An aspartate on one helix of the target, a bacterial DUF4375 domain-containing protein, stands out at this site: consecutive residues of the starting antibody's heavy CDR-H2 loop gather around it.

Target sequence: MATTEERDIFNNEYVQIYTNGSGNIVLLFQNEVEKTLAIGEQMNEINEEAYMNGYNWDAFFNYYLEENAPDILESMESDPEAGSYAAYFEDTAENEQKAKRFADIIISLIENEEEIYKILREKGDEIEWD

Starting antibody Fv: VH: EVQLVESGGGLIQPGGSLRLSCVVSGFNIILNIMSWIRQAPGKGLEWVSVIYASGETYYADSVKGRFTISRDSSQNTLYLQMNSLRAEDTAVYYCARDTFGLDAWGQGTLVTVSS VL: DIQMTQSPSPLSASVGDRVTITCQASQDIGSLLNWYQQKPGKAPKLLIHDASSLQAGVPSRFSGSGSGTDFTFTISSLQPEDIATYYCQQNYLEDLTFGGGTKVEIK

Backbone model:
Amino acid sequence: MATTEERDIFNNEYVQIYTNGSGNIVLLFQNEVEKTLAIGEQMNEINEEAYMNGYNWDAFFNYYLEENAPDILESMESDPEAGSYAAYFEDTAENEQKAKRFADIIISLIENEEEIYKILREKGDEIEWD
Amino acid sequence: EVQLVESGGGLIQPGGSLRLSCVVSGFNIILNIMSWIRQAPGKGLEWVSVIYASGETYYADSVKGRFTISRDSSQNTLYLQMNSLRAEDTAVYYCARDTFGLDAWGQGTLVTVSS
Amino acid sequence: DIQMTQSPSPLSASVGDRVTITCQASQDIGSLLNWYQQKPGKAPKLLIHDASSLQAGVPSRFSGSGSGTDFTFTISSLQPEDIATYYCQQNYLEDLTFGGGTKVEIK
């Protein structure tokens, strides 16, 4: 009944948000660009379980969101692969805001990577790594 | 336990400057969206400024160019630098955390701008 | 700038009455509207986010509905402790504007 259109919602070096033709909001995290690869390598130096592919970024984000923004986690479904991370939301105004809030979180973490390393040192054993 | 404590309010003449502080505990300020809200005596709530976790900032038109929101992650503190103060800036100033709504508030600090 | 218009203001009702407050946005904001309660001398308290989602610990007599431009906040059975001023706030744009408030009093 309603027309489903693709639209770009947000675009940043690390995170993109857009709608697909199937009525979903999609958040893509760029886990294989220079900065995020460097962060992933440092995470693995801190915690041997944290080999940061898409599955382990999913594990990290699930932990982080459960502790800090569970409303976002409740509304999303992740689709990680070895080389990529995506999160899916139903296309609603509420969920567009949640996706934008998740992107804001991701950008803050990547730009303040010492906060990521602190989490791994203090709580890394609580994360359900893949 | 989440706590927000504002300070730095007081009596100042028009044209003066004040810096408000909001010390936060129970969450990391640099990973959260934070706002300043004010309420003039006997009046309603007025949003003043927001800083996003990414560091982007936005201001109400009434304060743009005069007020600056900032934060210090090492002290877990939010700031509002208020310059060129006017009588109409007289209000109780609240800091608040925004988690899909302003779900945690301080108790406020009073700023009085009077000749 | 999105203008938020609340009515009525003020409002008087008896204990046990159903109280309804409306909020109208100057443009379509989807469901991105919040409701706050403020008692005299206290900071505001978030009751409802996203038009209808009740915050944890908020009594079930409080509810919200609406989307687009027209929103309703309801207290199903007014209690003495519900004497307060209620504010709506749009959460659609970065400039999080509030309605003018509705002071609820007991007759």

That aspartate is target Asp104. Numbering runs sequentially along each chain, and antibody residues are marked heavy or light. All structures and binding changes here are computed predictions, with nothing measured.

## Mutant 1: heavy 31 and 54

Heavy Leu31Val shortens a side chain resting on target Tyr64 and Leu109, while heavy Ser54Leu replaces a serine that hydrogen-bonds to target Asp104 and touches Ile107. When it comes to this pair, predicted binding gets much worse, and the starting antibody remains the working design. No reliable pose emerges. Losing the serine hydroxyl is a plausible cause, though neither mutation is tested alone.

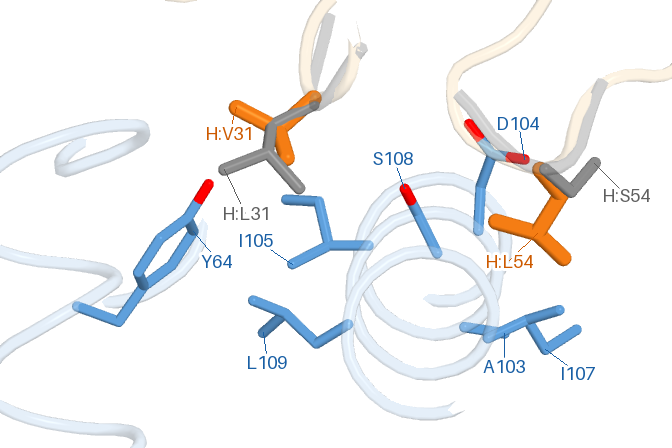
Heavy Ser54Leu and Leu31Val are overlaid on the earlier pose near target Tyr64, Asp104, Ile107 and Leu109, with old side chains gray, new ones orange and target residues blue. These views use one predicted model apiece and draw its polar contacts as dashes; the text goes by what most predictions agree on, which may be fewer bonds.

## Mutant 2: heavy 99 and light 92

Heavy Thr99Asn changes a residue that grazes target Arg101, and light Tyr92Leu changes one with no stable contact. For predicted binding, the pair is beneficial, and both join the working design. The asparagine brushes target Asn68 as well as Arg101, and the leucine just reaches target Ala93. Such faint contacts do little to explain the gain.

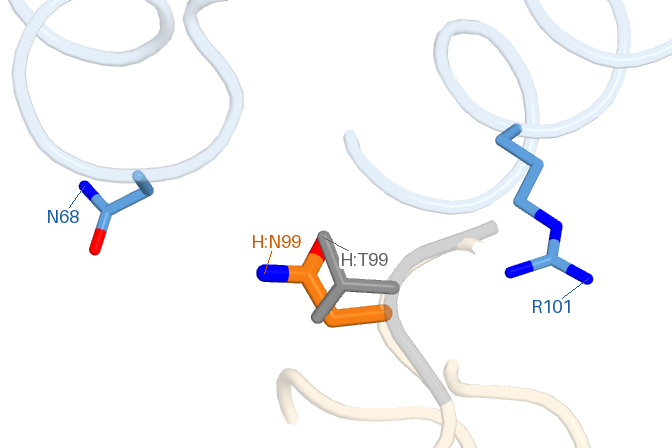
Heavy Thr99Asn is shown with target Asn68 and Arg101.

## Mutant 3: heavy 98

Heavy Asp98Ser removes the carboxylate that forms a salt bridge with target Arg101. Modelled binding seems weaker than for the working design, so the aspartate stays. Serine makes no lasting contact, and target Gln97 trades its packing with heavy Phe100 for light Leu32. The loss probably reflects the missing charge partner for the arginine.

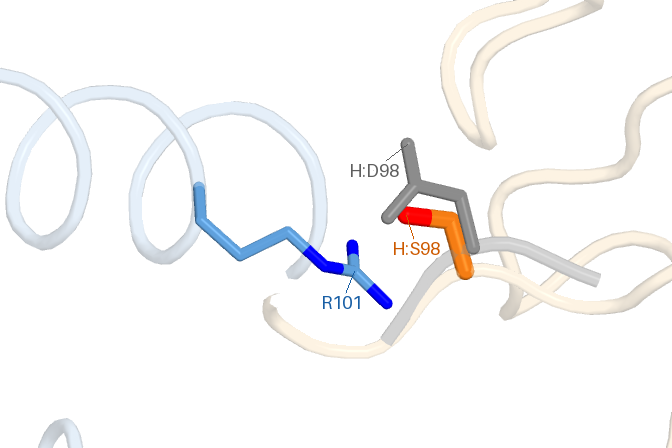
Heavy Asp98Ser is shown with target Arg101.

## Mutant 4: heavy 30 and 31, light 31

Heavy Ile30Met and Leu31Asn come with light Ser31Ile. In the working design, the isoleucine lies against target Asn112 and bonds through its backbone to Ser108. The leucine covers target Ser108, Leu109 and Glu115, and the serine skims target Glu94. With these mutations, predicted binding gets far worse, and none is kept.

The antibody docks differently: heavy Asn31 hydrogen-bonds to target Asn12 and meets Glu111, while the other new residues find no steady partner. The original placement may depend on a nonpolar side chain at heavy 31.

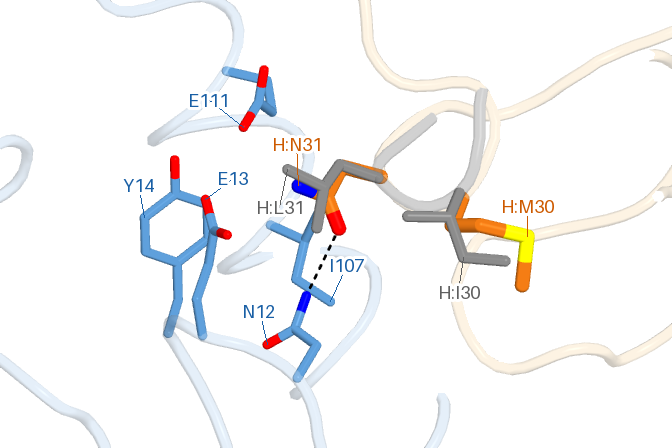
Heavy Leu31Asn and Ile30Met appear near target Asn12 and Glu111, with the old binder overlaid on the new pose.

## Mutant 5: light 32

Light Leu32Ala trims a side chain lying against target Ala93 and Glu94. For computed binding, this is very harmful, and the leucine is retained. Alanine loses touch with the target. Although light Leu92 gains a backbone hydrogen bond to target Gln97, heavy Phe100 leaves that glutamine and heavy Asp98 loses its salt bridge. The leucine's bulk likely helps seat both chains against this helix.

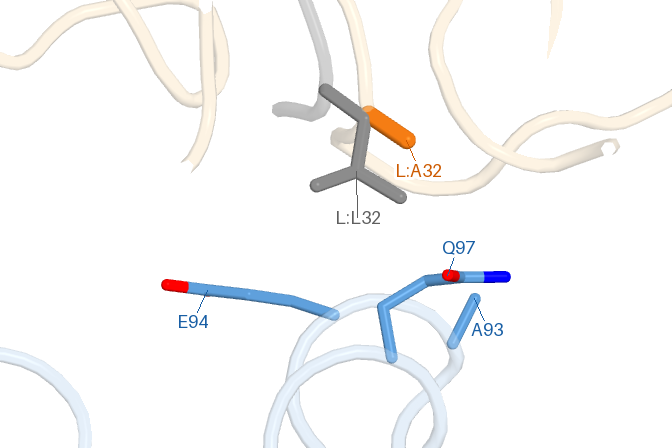
Light Leu32Ala is shown with target Ala93, Glu94 and Gln97.

## Mutant 6: heavy 31

Heavy Leu31His puts a polar ring where leucine contacts target Ser108, Leu109 and Glu115. Predicted binding strength is far below that of the working design, which stays as it is. Histidine hydrogen-bonds to target Tyr64 and still meets Glu115, but gives up Ser108 and Leu109. The new bond apparently cannot replace leucine's nonpolar fit.

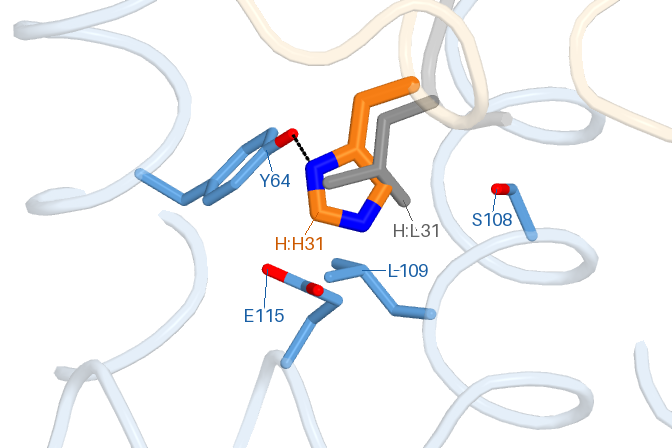
Heavy Leu31His is shown with target Tyr64, Ser108, Leu109 and Glu115.

## Mutant 7: heavy 98 and 100, light 91

Heavy Asp98Glu lengthens the partner of target Arg101. Heavy Phe100Tyr adds a hydroxyl to a ring set among target Ile72, Gln97, Lys98 and Arg101, and light Asn91Ser shortens a residue whose backbone bonds to target Gln97. When it comes to this trio, modelled binding gets much worse, and it is dropped.

Glutamate keeps the charge but loses the salt bridge, suggesting that reach matters. Tyrosine hydrogen-bonds to target Asp71 and retains only Lys98 of the earlier contacts, while the serine merely brushes target Gln97. Their separate costs are unknown.

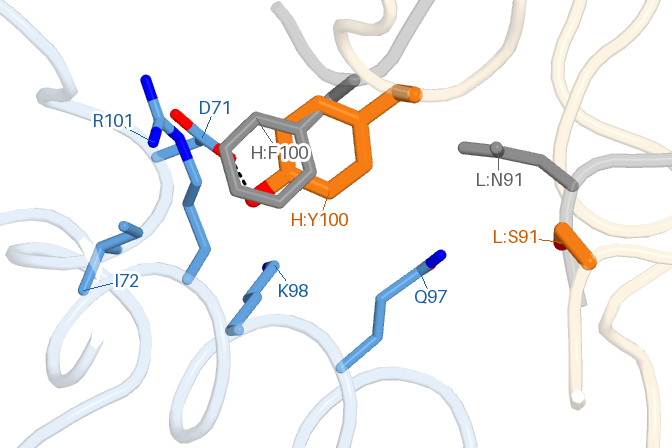
Heavy Phe100Tyr and light Asn91Ser are shown with target Asp71, Ile72, Gln97, Lys98 and Arg101.

## Mutant 8: heavy 33, 53 and 100, light 31

This mutant combines heavy Ile33Tyr, Ala53Leu and Phe100Glu with light Ser31Asn. Beforehand, the isoleucine touches target Arg101, and the alanine rests on target Asp104 with a backbone hydrogen bond. The phenylalanine sits among target Ile72, Gln97, Lys98 and Arg101, and the serine grazes target Glu94. For predicted binding, the combination is very harmful and is discarded.

The tyrosine and leucine both bond to target Asp104, and the asparagine still only grazes Glu94. Heavy Glu100, however, lands near the like charge of target Asp71, and heavy Asn28 and Ile30 lose their contacts. Repulsion and crowding may both contribute.

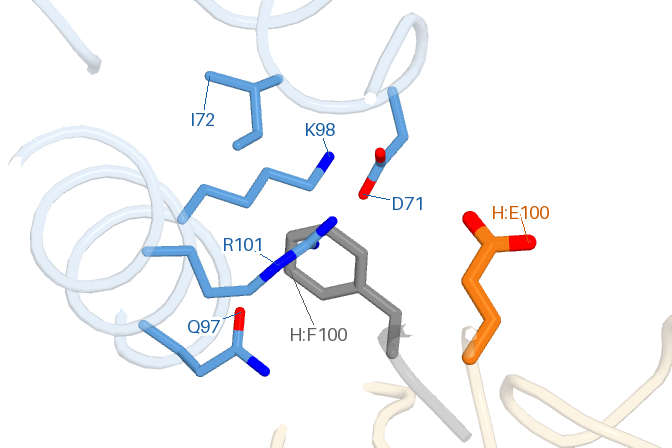
Heavy Phe100Glu is shown with target Asp71, Ile72, Lys98 and Arg101.

## Mutant 9: heavy 28 and 99, light 49

Heavy Asn28Tyr and the framework mutation light His49Asn replace hydrogen-bond partners of target Glu115 and Asp71, respectively. Heavy Asn99Gln extends a residue that skims target Asn68 and Arg101. Computed binding seems much weaker than for the working design, so none carries forward.

The tyrosine bonds to target Lys118 instead, light Asn49 scarcely reaches target Asp71, and the glutamine brushes only target Arg101. Light Leu32 also slips off target Ala93. Several small losses may be adding up.

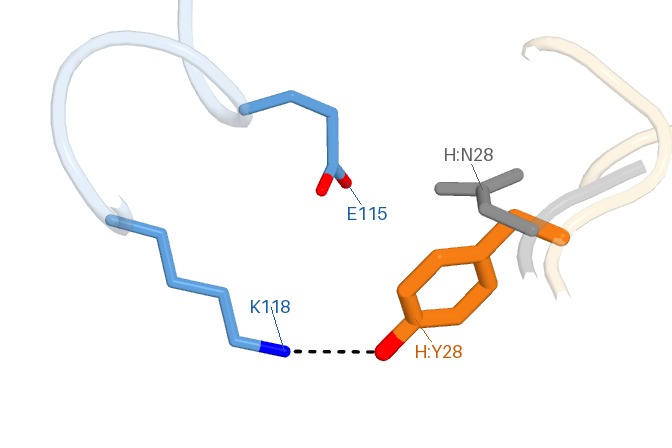
Heavy Asn28Tyr is shown with target Glu115 and Lys118.

## Mutant 10: heavy 53

Heavy Ala53Gly removes the methyl from a residue that touches target Asp104 and bonds to it through the backbone. With this mutation, predicted binding gets better, and glycine enters the working design. The bond to Asp104 survives, though heavy Ile30 loses its backbone bond to target Ser108. No new contact explains the gain; glycine may let the loop settle more easily against the helix.

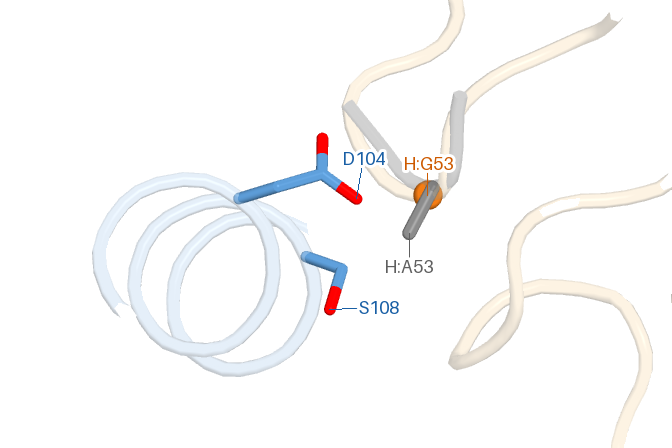
Heavy Ala53Gly is shown with target Asp104 and Ser108.

## Mutant 11: heavy 53 and 54, light 91

Heavy Gly53Lys and Ser54Arg put long, positive side chains on the residues bonded to target Asp104. Light Asn91Gln lengthens the backbone partner of target Gln97. For modelled binding, the set is very harmful and is left behind. The complex has no dependable pose. Opposite charge might seem to suit an aspartate, but these side chains are probably too large for such a close approach.

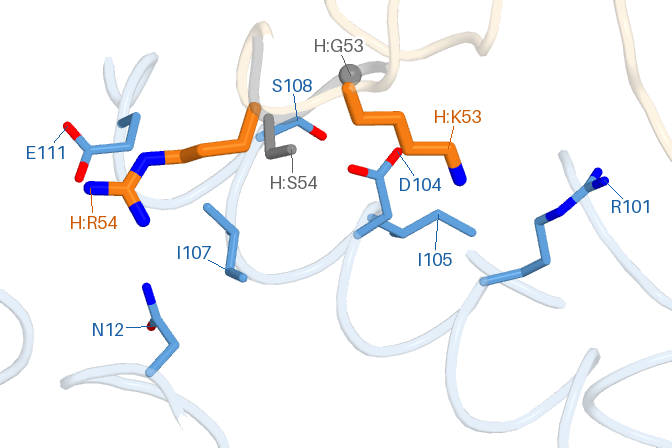
Heavy Ser54Arg and Gly53Lys are overlaid on the earlier pose near target Arg101, Asp104, Ile107 and Ser108.

## Mutant 12: heavy 29, light 30 and 91

Heavy Ile29Val changes a residue without a steady target contact, light Gly30Ala one that skims target Glu94, and light Asn91Ser the backbone partner of target Gln97. Predicted binding strength seems higher than for the working design, and all three are adopted.

The valine stays clear of the target, the alanine brushes target Ala93 and Glu94, and the serine keeps the backbone bond. Light His49 loses its bond to target Asp71. These contacts leave the gain unexplained, but Asn91Ser, also part of mutant 7, is evidently tolerated in different company.

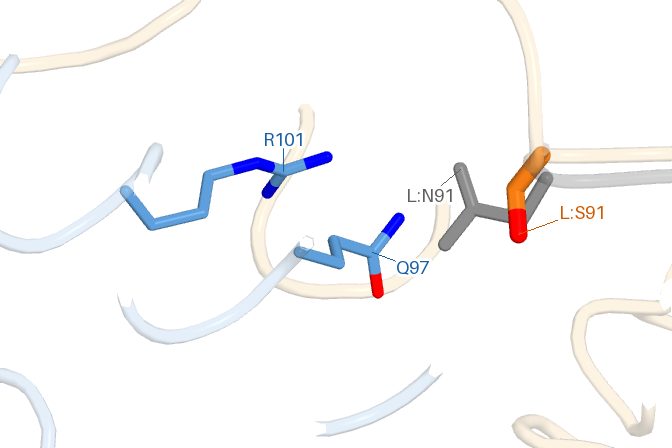
Light Asn91Ser is shown with target Gln97 and Arg101.

## Mutant 13: heavy 28 and 100, light 31 and 53

Heavy Asn28Thr alters the hydrogen-bond partner of target Glu115, and heavy Phe100Gly removes the ring among target Ile72, Gln97, Lys98 and Arg101. Light Ser31Lys replaces a serine now hydrogen-bonded to target Glu94, while light Ser53Thr changes a residue with no stable contact. When it comes to this group, computed binding gets better, and all four are kept.

Heavy Thr28 and Gly100 only graze the target, and light Thr53 stays clear. Light Lys31 keeps the backbone bond and packing at target Glu94, and light Asp50 no longer brings its charge close to that glutamate. Heavy Asn99 now hydrogen-bonds to target Arg101 and the backbone of Asn68, while light Leu32 gains target Gln97. Heavy Ile33 and Asp98 both release the arginine.

Removing the ring may let CDR-H3 rearrange so that the asparagine takes over from the salt bridge, and lysine may suit its acidic surroundings. Neither effect is isolated.

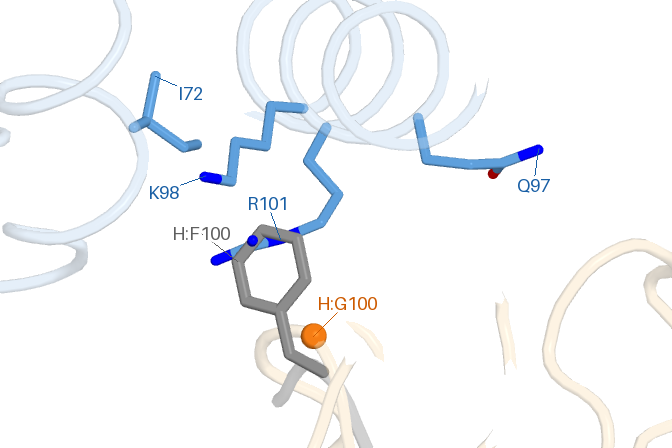
Heavy Phe100Gly is shown with target Ile72, Gln97, Lys98 and Arg101.

## Mutant 14: heavy 30, 52 and 53

Heavy Ile30Phe enlarges the residue against target Asn112. Heavy Tyr52Asn removes a ring resting on target Asp104, and heavy Gly53Leu adds bulk where the backbone bonds to that aspartate. Predicted binding seems far weaker than for the working design, and the mutations are dropped. No trustworthy pose results, though crowding at heavy 53 would fit mutants 8 and 11 as well.

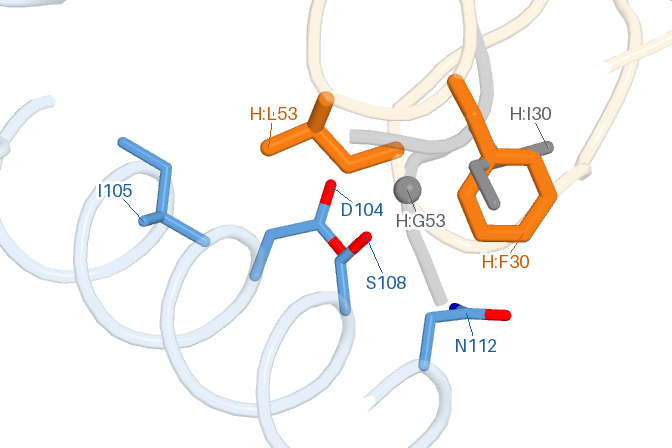
Heavy Gly53Leu and Ile30Phe are shown with target Asp104, Ile105, Ser108 and Asn112.

## The resulting design

Mutant 13 is the best overall, with a confidently modelled interface and predicted binding far better than at the start. It carries heavy Asn28Thr, Ile29Val, Ala53Gly, Thr99Asn and Phe100Gly, plus light Gly30Ala, Ser31Lys, Ser53Thr, Asn91Ser and Tyr92Leu.

Final sequence: VH: EVQLVESGGGLIQPGGSLRLSCVVSGFTVILNIMSWIRQAPGKGLEWVSVIYGSGETYYADSVKGRFTISRDSSQNTLYLQMNSLRAEDTAVYYCARDNGGLDAWGQGTLVTVSS VL: DIQMTQSPSPLSASVGDRVTITCQASQDIAKLLNWYQQKPGKAPKLLIHDASTLQAGVPSRFSGSGSGTDFTFTISSLQPEDIATYYCQQSLLEDLTFGGGTKVEIK

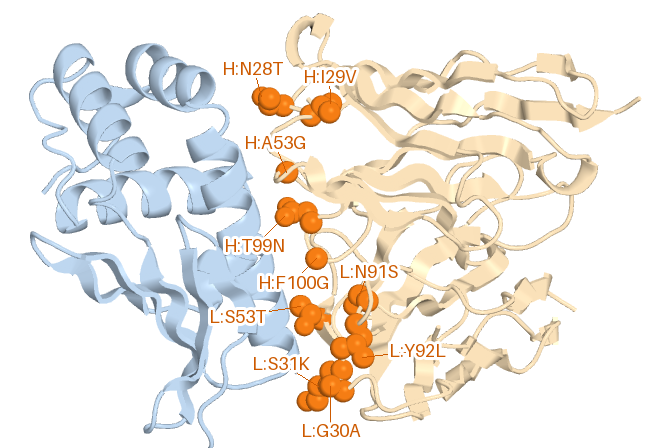
The whole final complex is shown with the target pale blue, the binder pale orange and side chains that differ from the start as orange spheres.

## What this target wants

At target Asp104, the predictions favor a compact loop: heavy Tyr52 for packing, Gly53 for a close backbone bond and Ser54 for its hydroxyl. They favor a leucine on each flank, heavy Leu31 against target Ser108, Leu109 and Glu115, and light Leu32 against target Ala93, Glu94 and Gln97. Single mutations support the glycine and both leucines.

Target Arg101 appears to want a polar partner, either heavy Asp98 or, alongside heavy Gly100, heavy Asn99. Heavy Ile30 on target Asn112, light Lys31 and Asp50 on target Glu94, and the backbone of light Leu92 at target Gln97 complete the interface.

The predictions argue against shrinking light 32 or putting polar residues at heavy 31. On the weaker evidence of combined mutations, they also disfavor bulk at heavy 53 and 54, and an acidic heavy 100 beside target Asp71.